# A nanobody against ribosome-binding factor A

The nanobody covers a mixed surface on ribosome-binding factor A from *Delftia acidovorans*: a charged helix, the loop that follows it, a largely hydrophobic patch of strands and a helix near the C-terminus. Every structure here is a model, and every verdict on binding is computed rather than measured.

Target sequence: MATRKSAAPNRSFKVSDQIQRDLAELIARELKDPRVGMVTLQSVEVTPDYAHAKVYFSLLVGDPQATQEALNQAAGFLRNGLFKRLHIHTVPTLHFIYDRTSERAADMNALIAKAVSSRGKEE

Starting nanobody: ELQLVESGGGLVQAGGSLTVSCAASGFTFSDYGMGWSRQAPGKERELVAYINPAGVANYEDTVKGRFTISRDNAKNTLYLQMNSLKPEDTAMYYCARYAPWNALDIYWGQGTQVTVSG

Co-folded model of the target and the binder:
């Protein structure tokens, strides 16, 4: 019989995926700070006790330092937005960290240029 | 059905100005970030300008101060005003819709050609 029906390999992995999706939407739709560039979230690392989350992000356009400062100043606002969406007992504190891989920064235009598959050849 | 239809491209002399437009339909325009990308012959498509649902704009460095992105949510229309055009601005210009949950989930228009002579 299923010894543990929590089939997912890591519960924090499931929570971090949900946080990533909802957080990306909150950032994209609700932040009005002009320092915030065009953010794409790379990963969310949640501590095992769900107290803290590191949110790694890249920019398709914008200033990395200004965006990181603005996101971290908005962390409380974003956390409240997550609380409303997720209906969970604990929403981690958020710490935004710019993902500074040089290949990734150069590759953002290349990803856009390859017309990622939202409309692709499926038609 | 989802559509992005660009218009307003054409031939313009260096130093001139041109506005391209993108008419959007089939989705709630005000909920989405929108942008313009361009692709010159033999080059990769590059993001030129982005405007989020709240109206915050971001620009690629080589167009800052010359190009202005704007949106009219009442008319479901995205604009790019291009001033001080240079021959290197010659490209096909594409309207793009960006999913709020994933900025790499992009819906592309068909493009409008801008050619800068001189």
């Amino acid at each position: 019989m299923a010894t543990r029906k929590s089939a997912a390999p890591n519960r924090s992995f499931k929570v971090s995926d949900q946080i990533q999706r909802d957080l990306a939407e909150l950032i994209a739709r609700e932040l009005k700070d002009p320092r915030v560039g065009m953010v794409t979230l790379q990963s969310v690392e949640v501590t095992p006790d769900y107290a803290h989350a590191k949110v790694y992000f890249s920019l398709l356009v914008g200033d990395p330092q200004a965006t990181q400062e603005a996101l971290n100043q908005a962390a409380g606002f974003l956390r409240n937005g997550l609380f409303k969406r997720l209906h969970i007992h604990t929403v981690p504190t958020l710490h935004f960290i710019y993902d500074r891989t040089s290949e990734r920064a150069a590759d953002m235009n290349a990803l856009i240029a390859k017309a990622v598959s939202s409309r692709g050849k499926e038609e | 059905e989802l559509q992005l239809v660009e218009s307003g491209g054409g031939l313009v002399q260096a130093g001139g100005s041109l506005t391209v437009s993108c008419a959007a339909s089939g989705f709630t325009f005000s909920d989405y970030g929108m942008g313009w990308s361009r692709q010159a012959p033999g080059k990769e498509r590059e993001l030129v300008a982005y405007i989020n649902p709240a109206g915050v704009a971001n620009y690629e460095d080589t167009v800052k101060g010359r190009f202005t992105i704007s949106r009219d949510n009442a008319k479901n229309t995205l604009y790019l005003q291009m001033n001080s055009l240079k021959p290197e601005d010659t490209a096909m210009y594409y309207c793009a819709r960006y999913a709020p949950w994933n900025a790499l989930d992009i819906y592309w228009g068909q493009g409008t050609q801008v050619t800068v002579s001189g």

Numbering is sequential along each chain and follows no antibody scheme. Target residues are always identified as such, and all others belong to the binder. Each trial modifies the running best, initially the starting nanobody.

## CDR3 and the charged helix

For the binder carrying Tyr50Ser/Trp101Gln, predicted association is strongly disfavored relative to the running best. Tyr50 in CDR2 originally rests on target Met38, and Trp101 in CDR3 on target Arg21. The variant cannot be placed reliably, perhaps because smaller polar side chains replace both aromatic surfaces.

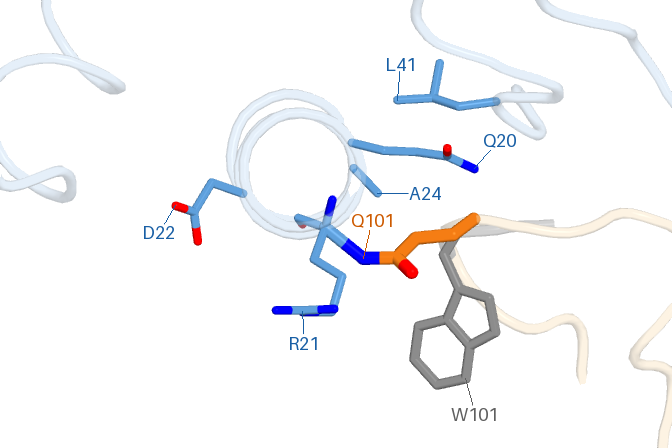
Trp101Gln near target Arg21 and Ala24, with the old binder overlaid on the new pose, the old side chain gray, the new orange and target residues blue. Only one of the repeated predictions is pictured each time, with dashes for its possible hydrogen bonds; a bond that most other predictions lack is treated as absent in the text.

Carrying Pro100Gly/Trp101Phe, the binder is predicted to bind far worse than the running best. Pro100 lies against target Glu25 and Arg29 and shares a backbone hydrogen bond with the former. Glycine may loosen the loop while phenylalanine shrinks the neighboring ring, but no dependable pose emerges.

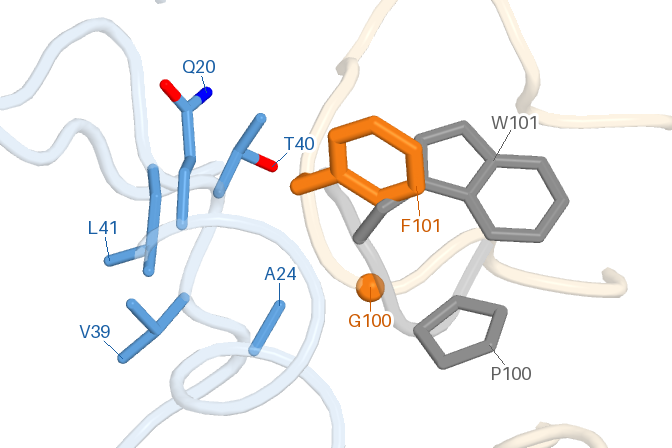
Pro100Gly/Trp101Phe near target Ala24 and Thr40, with the old binder overlaid on the new pose.

My guess from the prediction is that Trp101Tyr/Ala103Pro probably weakens binding. Pro103 settles on target Thr40, which alanine only grazes, but Tyr101 scarcely reaches target Arg21. In CDR2, Asn52 also loses its hydrogen bond to the backbone of target Leu31.

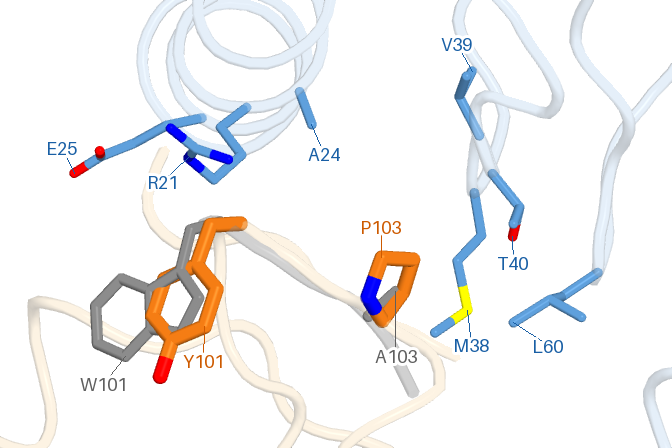
Trp101Tyr/Ala103Pro near target Arg21 and Thr40.

The binder bearing Trp101Tyr alone greatly underperforms the running best in the model, and its placement is uncertain. This isolates position 101, suggesting that tyrosine cannot replace the broad indole ring against target Arg21. Why the loss is milder alongside Pro103 is unclear.

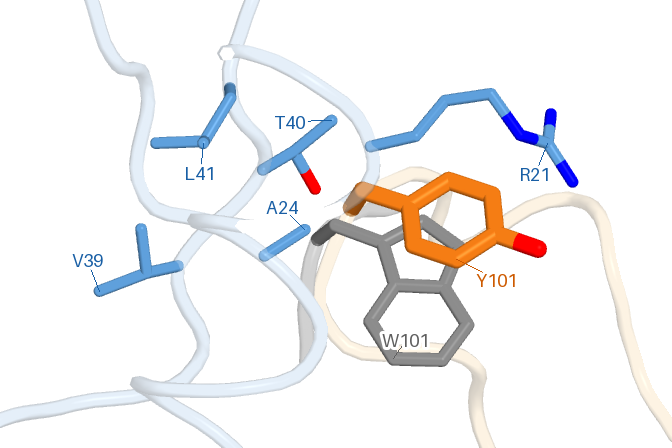
Trp101Tyr near target Arg21 and Ala24, with the old binder overlaid on the new pose.

Seemingly, the Pro100Trp variant's predicted affinity is far lower than that of the running best. No trustworthy pose remains, so we can only infer that tryptophan is too bulky for proline's place beside target Glu25 and Arg29.

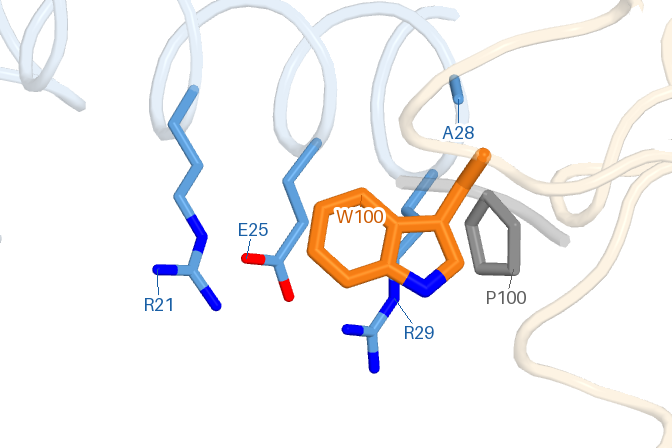
Pro100Trp near target Glu25 and Arg29.

With Asp105Gln, modeled association is probably disfavored relative to the running best. Neither side chain holds a steady target contact from this CDR3 position, so any effect looks indirect. Asn52 loses its bond to target Leu31, and framework Leu47 leaves target Leu60.

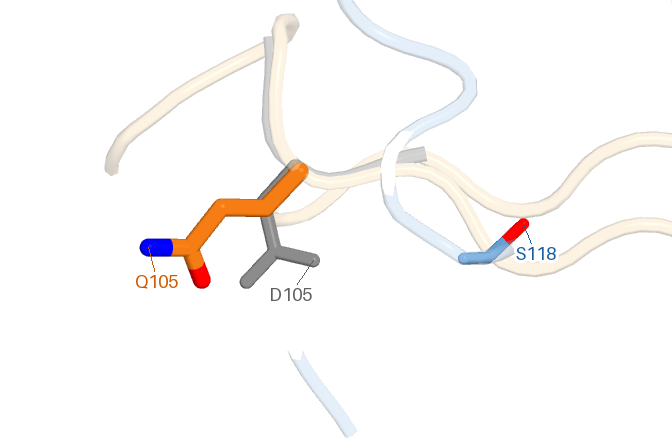
Asp105Gln near target Ser118.

## The target's loop and hydrophobic face

Carrying Asn52Arg/Asn58Ser in CDR2, the binder is predicted to bind better than the running best, and both swaps are kept. Asn52 bonds only to the backbone of target Leu31. In a shifted pose, Arg52 bonds to the backbones of target Leu31, Asp33, Val36 and Gly37 and leans on target Ala28 and Val36. Its reach and multiple hydrogen-bond donors plausibly suit this loop's carbonyls. Ser58 gives up asparagine's bond to target Val36 but still meets target Val61.

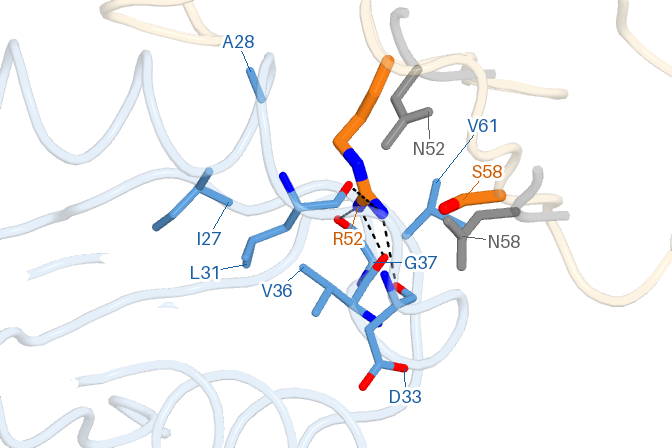
Asn52Arg/Asn58Ser near target Leu31, Asp33, Val36, Gly37 and Val61.

My reading of the model is that Asn102Asp leaves binding about unchanged, and it is not kept. Asn102 in CDR3 has no steady partner and aspartate only brushes target Thr40. Changes elsewhere, including a salt bridge from Arg97 to target Glu123, bring no net benefit.

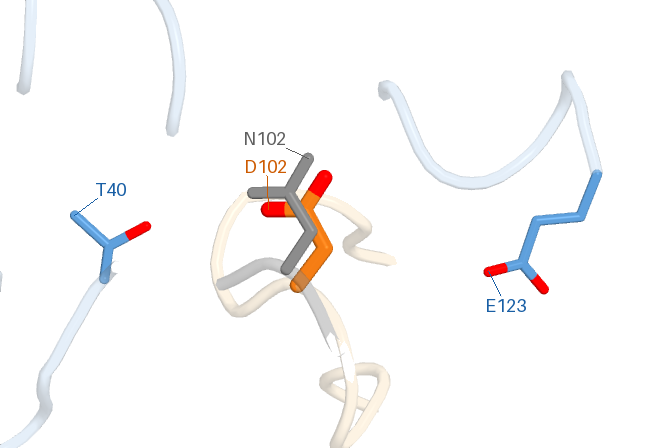
Asn102Asp near target Thr40 and Glu123.

The binder bearing Tyr98Phe/Ile106Val in CDR3 outperforms the running best in the prediction and replaces it. Phe98 keeps tyrosine's contact with target Met38 while shedding a hydroxyl. Val106 sits against target Leu111, whereas isoleucine only skims target Gly120. Either swap could improve the hydrophobic fit, and this trial cannot separate them.

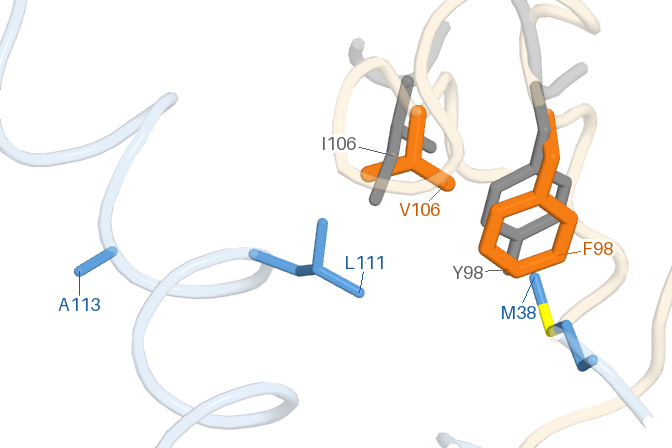
Tyr98Phe/Ile106Val near target Met38 and Leu111.

## CDR2 and CDR3 along the helix and loop

The Val56Lys/Trp101Ile variant's computed affinity appears far lower than that of the running best. Val56 in CDR2 rests on target Lys32 and Pro34, where another lysine might be repelled. Trp101 by now touches the charged helix only lightly. Without a credible new pose, neither swap can be singled out.

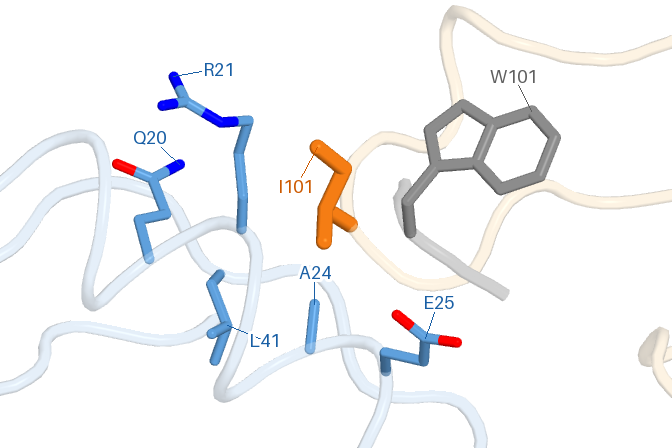
Trp101Ile near target Arg21, Ala24 and Glu25.

For the binder carrying Phe98Lys/Pro100Val, predicted association is strongly disfavored relative to the running best. The swaps replace the ring on target Met38 and the proline on target Glu25 and Arg29, and the model finds no convincing placement. Burying lysine's charge beside methionine is one plausible cost.

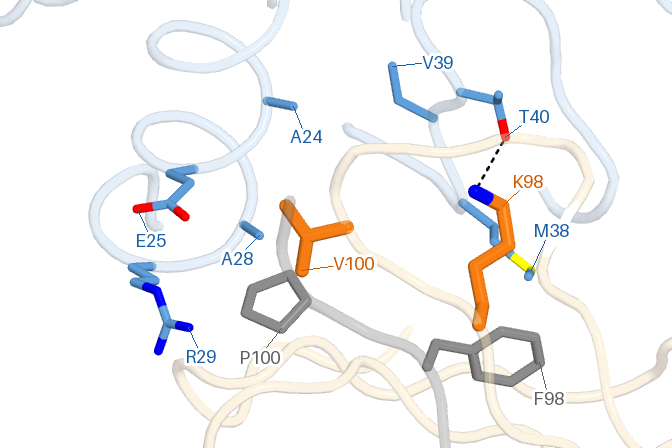
Phe98Lys/Pro100Val near target Glu25, Arg29 and Met38.

Carrying Ala54Tyr/Pro100Trp, the binder is expected to bind far worse than the running best. Ala54 in CDR2 meets only target Lys32, while tyrosine spreads from target Arg29 to Lys32 and bonds to the loop's backbone. However, Trp100 loses proline's backbone bond with target Glu25, and Arg52 loses its bond to target Asp33. Since Pro100Trp also fares badly alone, Tyr54's own effect remains unknown.

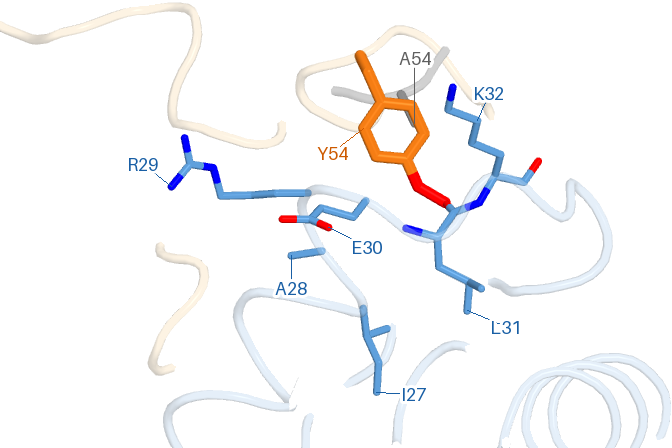
Ala54Tyr near target Arg29, Glu30, Leu31 and Lys32.

## The strand patch and its neighbors

My guess, following the model, is that Ala103Leu slightly strengthens binding, and it joins the running best. Alanine hardly reaches the strands, whereas leucine nestles against target Met38, Thr40 and Leu60, apparently filling hydrophobic space. Losses elsewhere, including the salt bridge from binder Glu60 to target Arg104, may limit the gain.

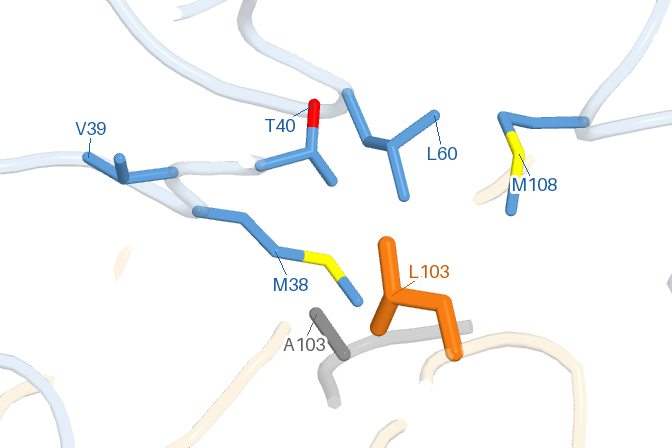
Ala103Leu near target Met38, Thr40 and Leu60.

The binder bearing Arg52Asn underperforms the running best in the prediction. The pose shifts, and arginine's bonds to the backbones of target Leu31, Asp33 and Val36 dwindle to the first alone. Because Ser58 stays, this reversion shows that arginine contributes in its own right.

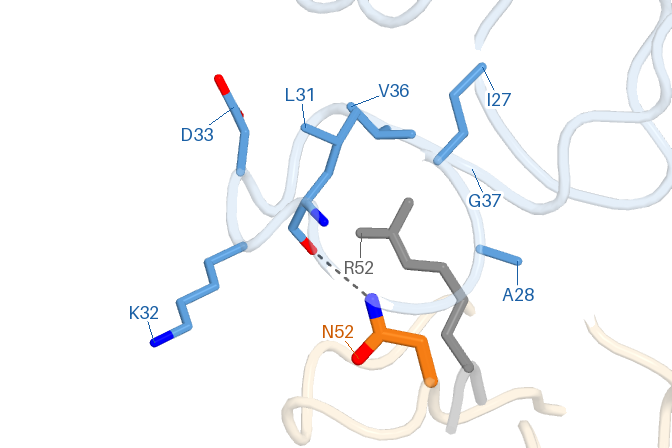
Arg52Asn near target Leu31, Asp33 and Val36.

Seemingly, the Leu103Phe/Asp105Arg variant's modeled affinity is far below that of the running best. Phe103 keeps target Met38 and Leu60 but loses target Thr40. Arg105, unlike the unengaged aspartate, forms a salt bridge with target Glu123, while Asp31 in CDR1 loses its bridge to target Arg29. A bond to a possibly mobile chain end may be poor compensation.

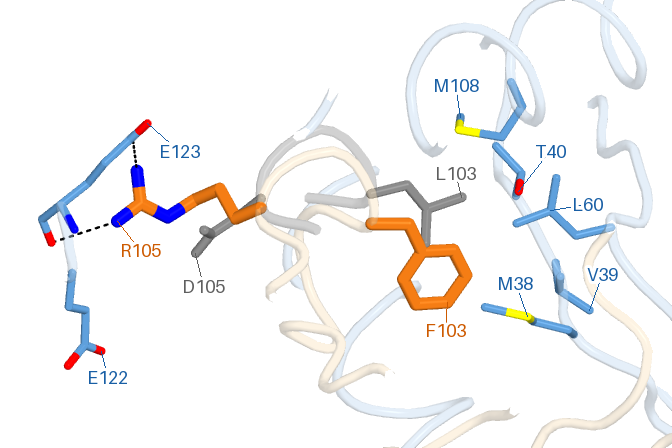
Leu103Phe/Asp105Arg near target Met38, Leu60 and Glu123.

With Arg52Asn/Val106Ile, predicted association is strongly disfavored relative to the running best. Asn52 again retains only the bond to target Leu31. The drop exceeds that for Arg52Asn alone, suggesting that valine is preferable at 106. The local contacts do not explain why, since isoleucine touches target Ile112 more fully.

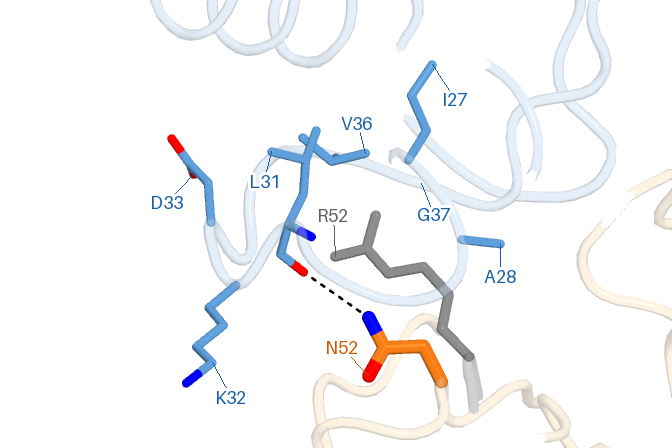
Arg52Asn near target Ala28, Leu31 and Val36.

## The CDR2 flank and the CDR3 helix contact

Carrying Ala57Ser, the binder is predicted to bind much like the running best, and the swap is not kept. Neither side chain engages the target steadily, which may explain why adding a hydroxyl here matters little.

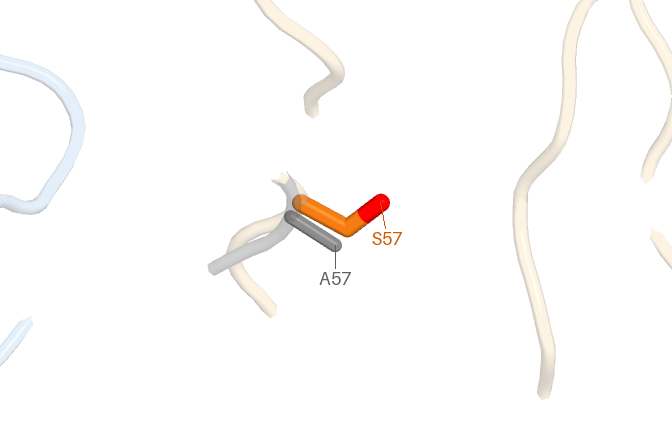
Ala57Ser, with no target residue near enough to be drawn.

My expectation from the model is that Pro100Val strengthens binding, and it is carried forward. By this stage proline only grazes the charged helix, whereas valine sits against target Glu25 and Ala28. Arg52 also gains a bond to the backbone of target Ile27. A compact branched side chain seems to fit here. This points to lysine as the liability in Phe98Lys/Pro100Val, although that variant also lacks Leu103.

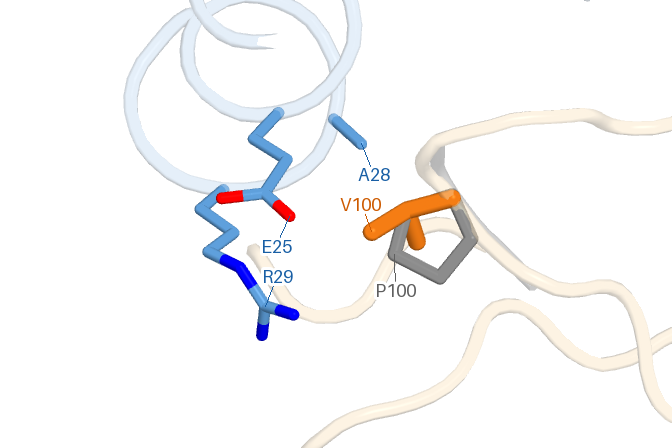
Pro100Val near target Glu25, Ala28 and Arg29.

## The whole interface

The overall best design carries Asn52Arg/Asn58Ser/Tyr98Phe/Pro100Val/Ala103Leu/Ile106Val. It is predicted to bind far better than the starting nanobody, with a confidently modeled interface.

Final nanobody: ELQLVESGGGLVQAGGSLTVSCAASGFTFSDYGMGWSRQAPGKERELVAYIRPAGVASYEDTVKGRFTISRDNAKNTLYLQMNSLKPEDTAMYYCARFAVWNLLDVYWGQGTQVTVSG

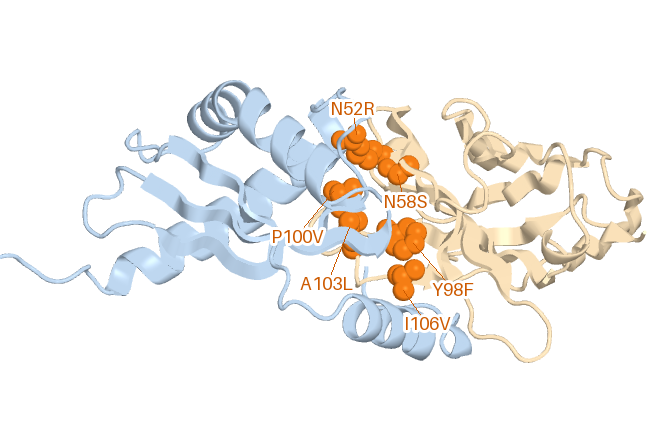
The final complex, with the target pale blue, the binder pale orange and side chains that differ from the start as orange spheres.

The predictions favor arginine at binder position 52, donating hydrogen bonds to the backbone of the target's loop. Along the charged helix, they favor compact valine at 100 and tryptophan at 101 against target Arg21, while Asp31 pairs with target Arg29.

On the hydrophobic face, Tyr50, Phe98 and Leu103 gather around target Met38, with leucine slightly preferred over alanine at 103. Leu104, Val106 and framework Trp108 cover target Leu111. Ser58 and Phe98 arrive only in paired swaps, so their individual value is unsettled.

The predictions argue against shortening Arg52 to asparagine, replacing Trp101 or putting tryptophan at 100. More tentatively, because the evidence comes from pairs, they disfavor glycine at 100, lysine at 56 beside target Lys32, and serine at 50 or lysine at 98 where an aromatic ring meets target Met38.